# Shaping a minibinder against a DUF3828 domain

The surface this binder covered was mostly loops, on a DUF3828 domain-containing protein from Cyanophyceae. Aromatic side chains lay beside a short helical stretch, an aspartate and a glutamine occupied the middle, and a neighboring loop presented a leucine, two arginines and a glutamate.

Target sequence: MPLPQLMPVLAAVALTPCPAPVQVQLDGLYRWQVARQERSGPIEIKSQQSRFTPGLYQKLRRAYGLNPASGRFVDFDLFSGTQVSTFGAKVLGCTALPGGGLEARVAVQAGLRNRPSEAPQQLHYQLVRGPAGSWKIADIVYAHPAGFRLSSYLAELLGPKL

Starting minibinder, 71 residues: MKKRIRFSPPARGEDGRYSLPSLEVTIPDTDEELKEAVREVKRLGFKRMRIVYEENGEEITVEYDIDEVKD

The predicted pose of the binder on its target:
Amino acid sequence: MPLPQLMPVLAAVALTPCPAPVQVQLDGLYRWQVARQERSGPIEIKSQQSRFTPGLYQKLRRAYGLNPASGRFVDFDLFSGTQVSTFGAKVLGCTALPGGGLEARVAVQAGLRNRPSEAPQQLHYQLVRGPAGSWKIADIVYAHPAGFRLSSYLAELLGPKL
Amino acid sequence: MKKRIRFSPPARGEDGRYSLPSLEVTIPDTDEELKEAVREVKRLGFKRMRIVYEENGEEITVEYDIDEVKD
């Protein structure tokens, strides 16, 4: 008689299709990301305020305010994790987070004009429920072995604001 | 002839705590194509960029500081 409680459970958590509102949210973010790179000028994160939790947006607004002329505070693009252009993104799927949130895995196509990178970049978006059934981006995880969270970087960048 | 270039954002923190994986692109192996790649990245407005490529079997690292302090 087999003992099913002793079977090893080493399988990775499988992705499921993200809810349509999450898909729409991230698709909209990347339409903005692609379009803004065709224009010169400072990054206007304010136009994307409704996509983020209030806490994350407040930190982003403070960070972008450190260099008003350029609108940059870091040597990489937050929505690609690269120093090159974004051409698009594909939402690969979601996994459940503790507390009812979702983590969306996103493959970002980046590179030089007409020369995409050898492989897409992988970003994980952590989302929480917002008002009226909306979903808000609460964090971005740069998902590699020595990876980090955008929220942790922002906390260190902005310092202890007492 | 073509070459692979890696764009590897400069590490942040004392021990590289906020490092990102490099992104690799293949371009024609000419100085003009390399210069154009740099110009394209500079238009994106990053303060520093880091490019790594191979030349004659040796790894070359080039760093730029777009917002250098002028003398």

All structures and outcomes here were computed, with no assay behind them. A script chose the replacements, and each variant was built on and compared with the incumbent, the best design so far. Residues numbered 72 or higher are the target's; the rest are the binder's unless stated otherwise.

## The long binder loop and second strand

The opening variant was P10A + Y18F + P21H + L44F. In the long loop, P10 grazed D75 and Q83, P21 rested on H144, and Y18 lay against F148, Y153 and E156, hydrogen bonding to E156 and the S152 backbone. Helical L44 touched V84 and R72. The variant ranked far lower, with no reliable binding mode. Losing the tyrosine hydroxyl or crowding position 44 could have contributed.

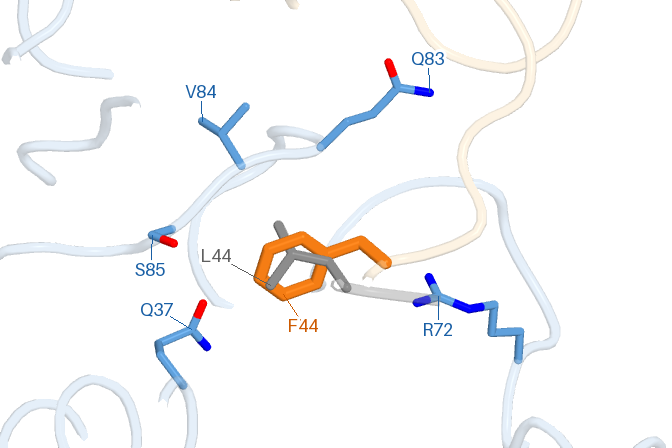
L44F near target Q37, R72, Q83 and V84, with the old side chain gray, the new one orange and target residues blue. Here and below, any dashes link polar atoms that lie close in one sampled model; a bond that most other predictions lack is treated as absent in the text.

L23V + E24A altered the second strand, where L23 touched T82, V84, A110, S117 and Q121, and E24 paired backbones with E118. Predicted affinity was higher, and this became the incumbent. V23 retained only T82, but A24 kept the backbone bond, and R4 gained a salt bridge to E118. Removing a negative charge beside that glutamate plausibly helped, though the replacements were not tested separately.

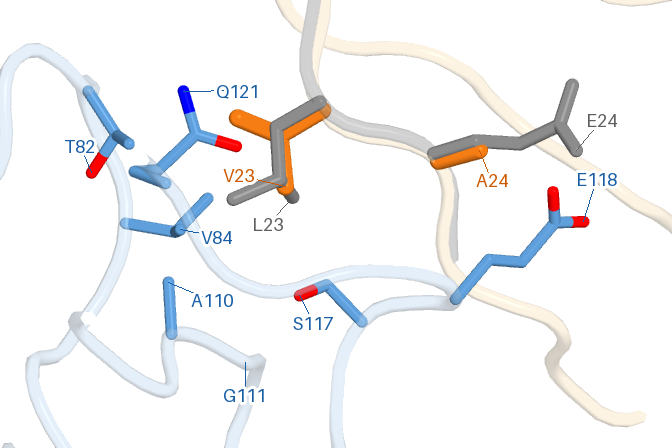
L23V + E24A with target T82, V84, E118 and Q121.

## The helix and the target's arginines

In E33L + M49F, the original helical glutamate formed salt bridges with R113 and R115, while M49, on the third strand, brushed Q83. The ranking was essentially unchanged, so the incumbent stayed. L33 only skimmed R115, and F49 remained marginal. Those salt bridges seemed dispensable, perhaps because water competes for exposed charges.

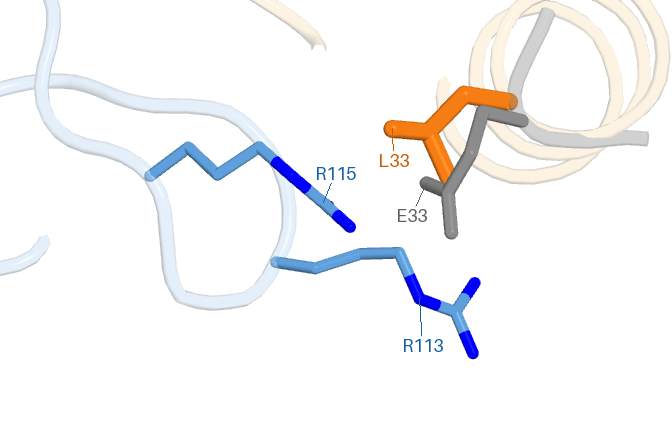
E33L with target R113 and R115.

Y18E + V25P + E40D + F46I reached across the interface. Y18 sat against F148, Y153 and E156, V25 against R115 and S117, and loop residue F46 against D75, F76, D77 and Q83; helical E40 touched L112 and hydrogen bonded to S85. Predicted affinity was far lower, and the binder could not be placed reliably. Likely liabilities included two lost aromatic rings, an acid near E156 and a proline within a strand.

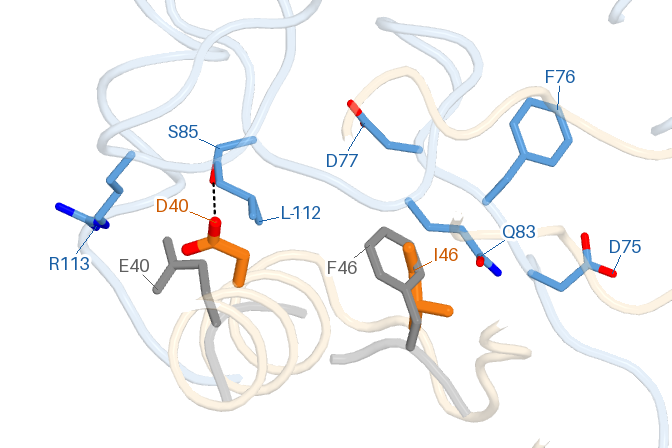
F46I + E40D with target D75, F76, Q83, S85 and L112.

A24Q + A37E enlarged two alanines: A24, paired with E118, and helical A37, barely reaching L112. This was predicted to destabilize the complex. Q24 kept the pairing, while E37 met L112 and formed salt bridges to R113 and R115. These added contacts did not explain the decline.

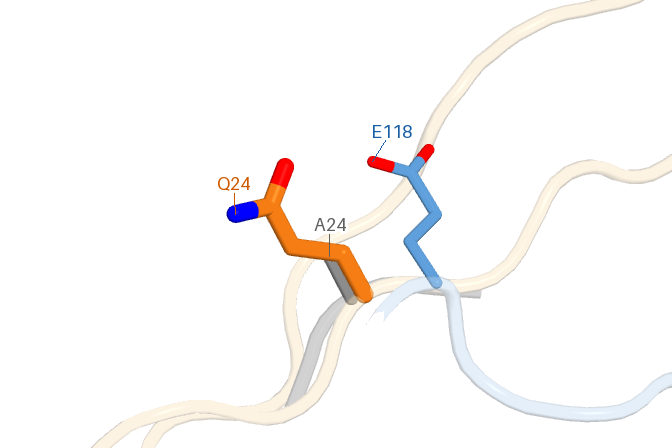
A24Q beside target E118.

## The rim and the region around D75

P10R + E14K + S19I + P28E changed three loop positions and the second strand. P10 grazed Q83, E14 had no lasting contact, S19 made a backbone hydrogen bond to H144, and P28 leaned on R115. The variant ranked higher and took over as incumbent. R10 brushed D75, I19 brushed F148, K14's backbone bonded to E156, and E28 made no stable contact. Elsewhere, A11 met F76, R48 met D75, and R50's backbone bonded to Q83. A more positive loop may have suited the nearby acids, but no replacement could be credited alone.

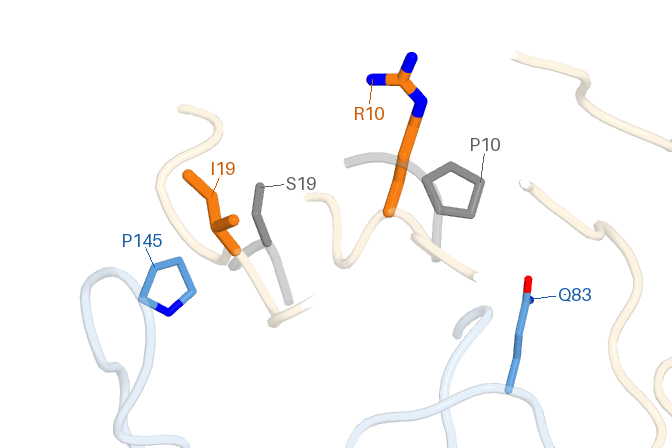
S19I + P10R with target Q83 and P145.

E33Y + R48Y replaced two salt bridge partners: E33 paired with R115, and R48, on the third strand, with D75. Predicted affinity was lower. Y33 lost touch with the target, while Y48 still lay against D75 and kept its backbone bond to Q83. Since E33 had been replaced earlier without evident cost, losing R48's charge was the likelier cause.

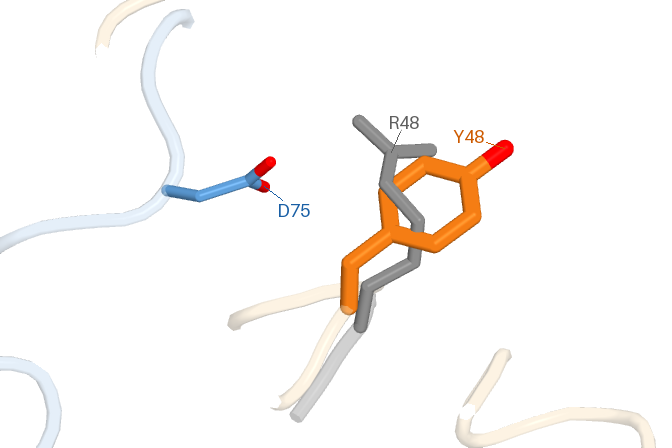
R48Y beside target D75.

Next came F7M + R12M + L20I + F46W. First-strand F7 covered V84 and L112, R12 grazed Y153, and L20 nestled among F76, G81, Y142 and F148. F46 contacted R72, D75, F76, D77 and Q83. The variant ranked much lower. W46 kept those partners and added a hydrogen bond to the Q83 backbone, but M7 lost L112, I20 lost G81 and Y142, and M12 stayed peripheral. Poorer hydrophobic fit was a plausible cause.

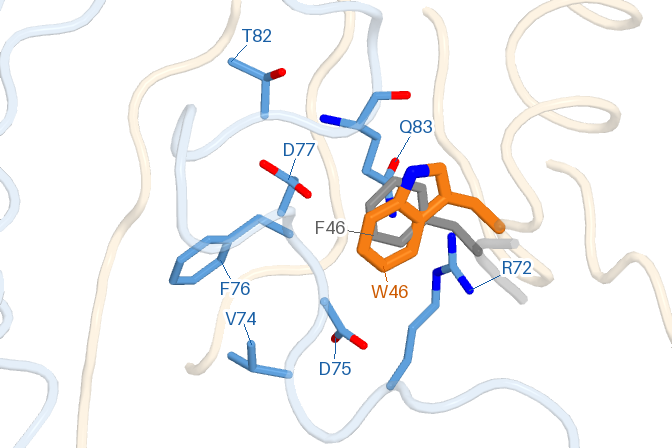
F46W with target R72, D75, F76, D77 and Q83.

R10E + M49R involved two light contacts, R10 with D75 and M49 with Q83. It was predicted to destabilize the complex severely. R49 gained a salt bridge to D75, but R48 stopped lying against that aspartate, and A11 left F76. Possibly R49 displaced its neighbor, or E10 brought negative charge too close to D75.

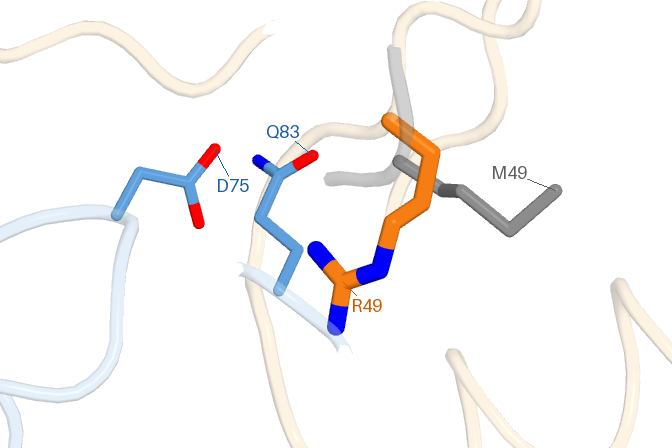
M49R with target D75 and Q83.

## The aromatic patch and its margins

In P9A + L20G + V41A + K47R, the loop's P9 had rested on D75, F76 and Q83, and L20 in the aromatic patch of F76, Y142 and F148. V41 had grazed Q83, and K47 the target's N67 and D75. The result ranked far lower. G20 barely reached F148, A9 lost D75, A41 stayed marginal, and R47 had no steady partner. Glycine probably left the patch unfilled and loosened the loop.

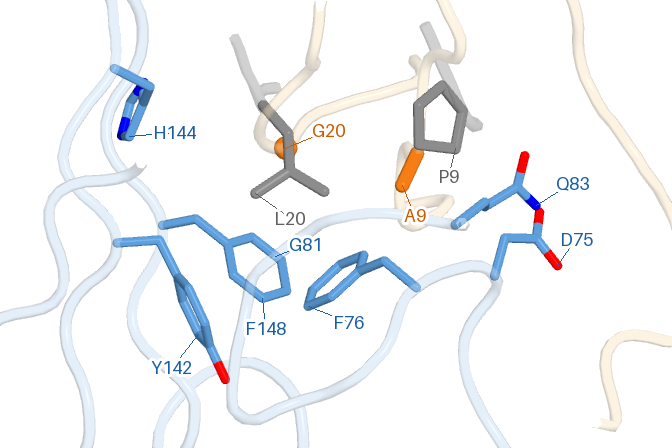
P9A + L20G with target D75, F76, Y142 and F148.

P9L + Y18V + P21Y + V23A followed. P9 met D75, F76 and Q83; Y18 met F148, Y153 and E156; P21 skimmed Q121; and V23 touched T82 and Q121. Predicted affinity was much lower. L9 added T82, A23 kept only T82, and Y21 remained peripheral. V18 lost all steady contact, and L20 came off F76 and Y142, suggesting that the tyrosine had helped seat the loop.

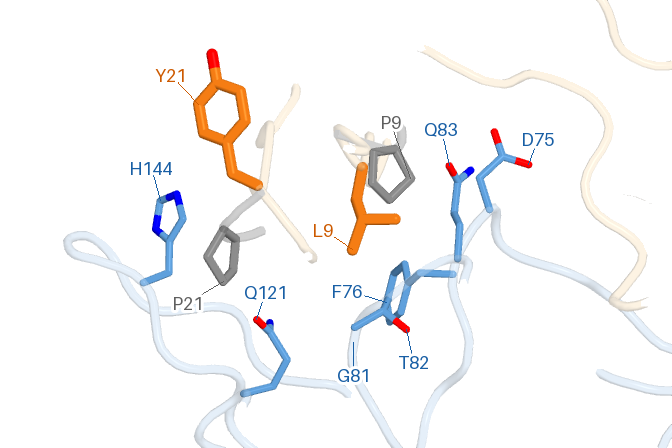
P9L + P21Y with target F76, T82, Q83 and Q121.

R17K + D31P + M49A + I66L changed residues with little direct involvement: R17 brushed E156, M49 brushed Q83, and D31 and I66 had no lasting target contact. The combination was predicted to stabilize the complex and became the incumbent. K17 skimmed F148 and E156, A49 still grazed Q83, and P31 and L66 stayed clear. R12 now reached L157, and V41 settled against Q83. Proline near the helix's start might have steadied the fold, but the contacts offered little explanation.

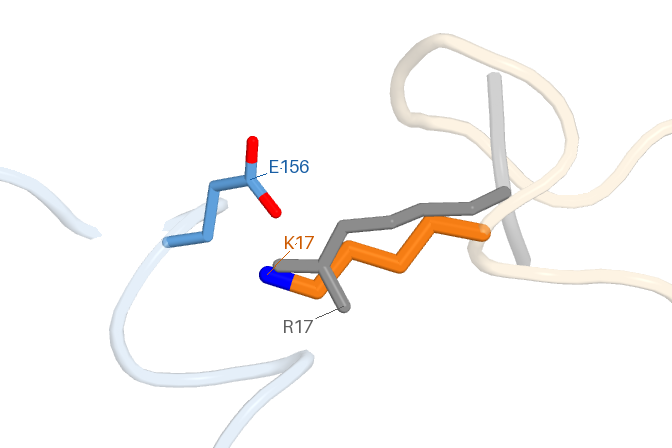
R17K beside target E156.

E40Y + L44A altered the helix face. E40 touched L112, hydrogen bonded to the R113 backbone and formed a salt bridge with R115; L44 covered the target's Q37 and V84. The pair ranked lower. Y40 touched V84, L112 and R113 and bonded to S85, while A44 retained only a backbone bond to R72. The ring apparently did not make up for the lost charge pair and leucine contacts.

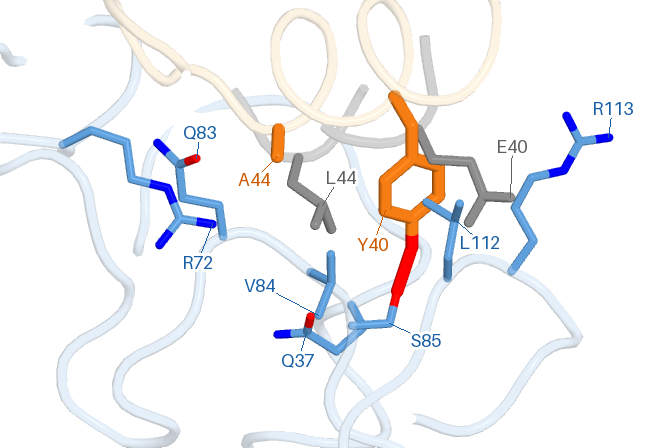
E40Y + L44A with target Q37, V84, S85, L112 and R113.

L20F + P21S + S22Q + A49V centered on the long loop. L20 occupied the aromatic patch, P21 leaned on A143, and S22 and A49 grazed Q121 and Q83, respectively. Predicted affinity was lower. V49 gained contact with Q83, and S21 and Q22 touched the target only lightly. F20 left the patch and merely skimmed P145, while Y18 lost Y153. A larger ring or the missing proline may have shifted the loop.

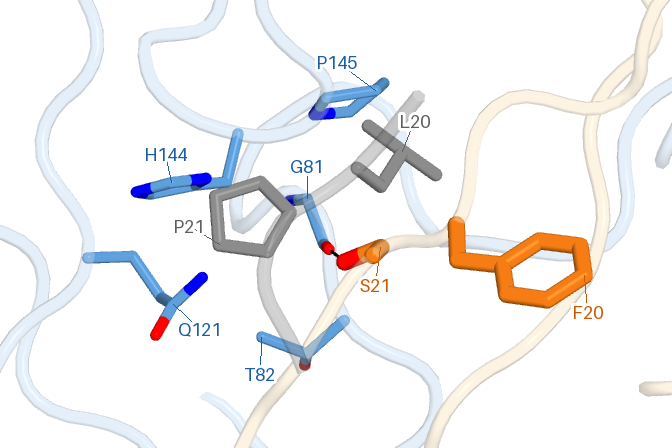
L20F + P21S near target G81, H144 and P145, with the old binder laid onto the new pose.

## Around Q83 and L112

In F7H + R12G + F46E + R48E, F7 had covered Q83, V84 and L112, and R12 had touched Y153 and L157. F46 had spanned R72, D75, F76, D77 and Q83, with R48 salt bridged to D75. This variant ranked far lower. H7 hydrogen bonded to Q83 but lost L112, E46 touched only F73 and D75, and G12 and E48 barely engaged. Two acids near D75 probably added repulsion to the loss of buried surface.

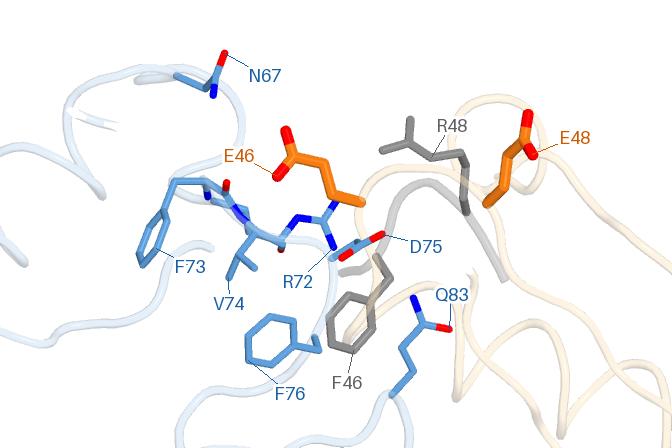
F46E + R48E with target F73, D75, F76 and Q83.

F7L + P9A + I19Y + E33R again changed the phenylalanine over Q83, V84 and L112. P9 lay on D75 and Q83, I19 brushed A143 and F148, and E33 paired with R115. The model predicted a less stable complex. L7 kept only V84, A9 exchanged D75 for T82, Y19 stayed marginal, and R48 lost its salt bridge. Reduced coverage and R33's like charge near R115 were both plausible costs.

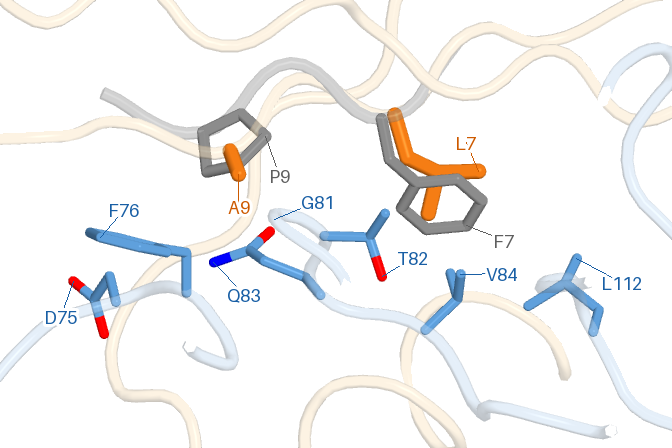
P9A + F7L with target D75, Q83, V84 and L112.

R10Y + R12H + A37G + E40D affected loop and helix together. R10 grazed D75, R12 met Y153 and L157, A37 and E40 touched L112, and E40 also bonded to R113 and R115. The design ranked lower. Y10, H12 and G37 made only glancing contacts, and D40 traded the R115 salt bridge for one with R113. Shorter reach and a helix-weakening glycine may have mattered.

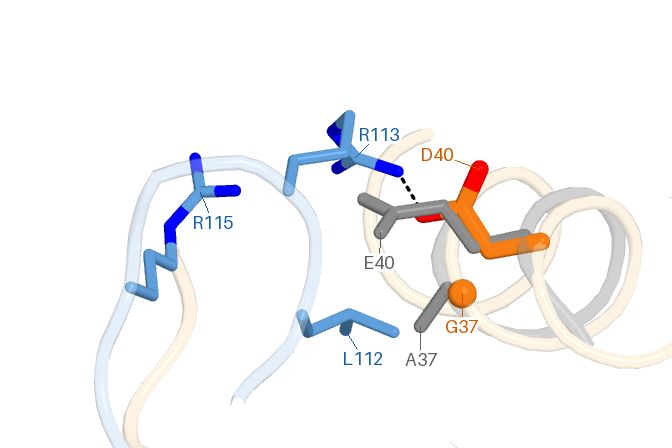
E40D + A37G with target L112, R113 and R115.

R4E + F46D replaced the first-strand arginine paired with E118 and the phenylalanine spanning R72, D75, F76, D77 and Q83. Predicted affinity was far lower. E4 now faced E118 with a like charge, and D46 formed a salt bridge to R72 but lost D75, F76 and D77. Repulsion and lost ring contacts probably outweighed the new pair.

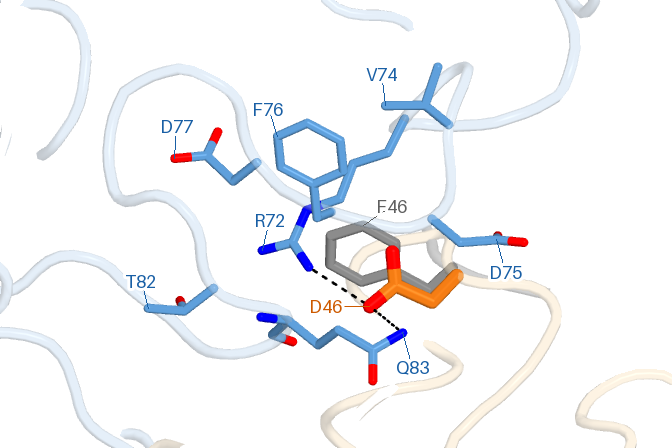
F46D with target R72, D75, F76, D77 and Q83.

## What this target wants

The best design carried L23V + E24A, P10R + E14K + S19I + P28E, and R17K + D31P + M49A + I66L. It ranked far higher than the start, with a confidently predicted interface.

Final minibinder: MKKRIRFSPRARGKDGKYILPSVAVTIEDTPEELKEAVREVKRLGFKRARIVYEENGEEITVEYDLDEVKD

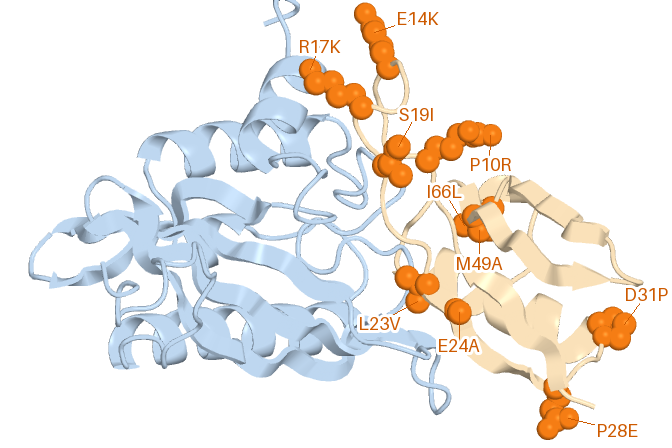
The final complex, with the target pale blue, the binder pale orange and side chains that differ from the start as orange spheres.

The predictions favored keeping four binder anchors: F7 over V84 and L112, Y18 against F148, Y153 and E156, L20 in the aromatic patch, and F46 across F76 and Q83. Every variant that replaced one ranked lower, though always with accompanying replacements. P9, E40 and L44 appeared to support this core.

Around it, the predictions favored arginines at 4 and 48, facing E118 and D75, and small side chains at 23, 24 and 49. They disfavored acids near D75 or E118, glycine at contact positions, and swapping a well-fitted hydrophobic side chain for a polar one. An extra salt bridge was no guarantee of higher predicted affinity.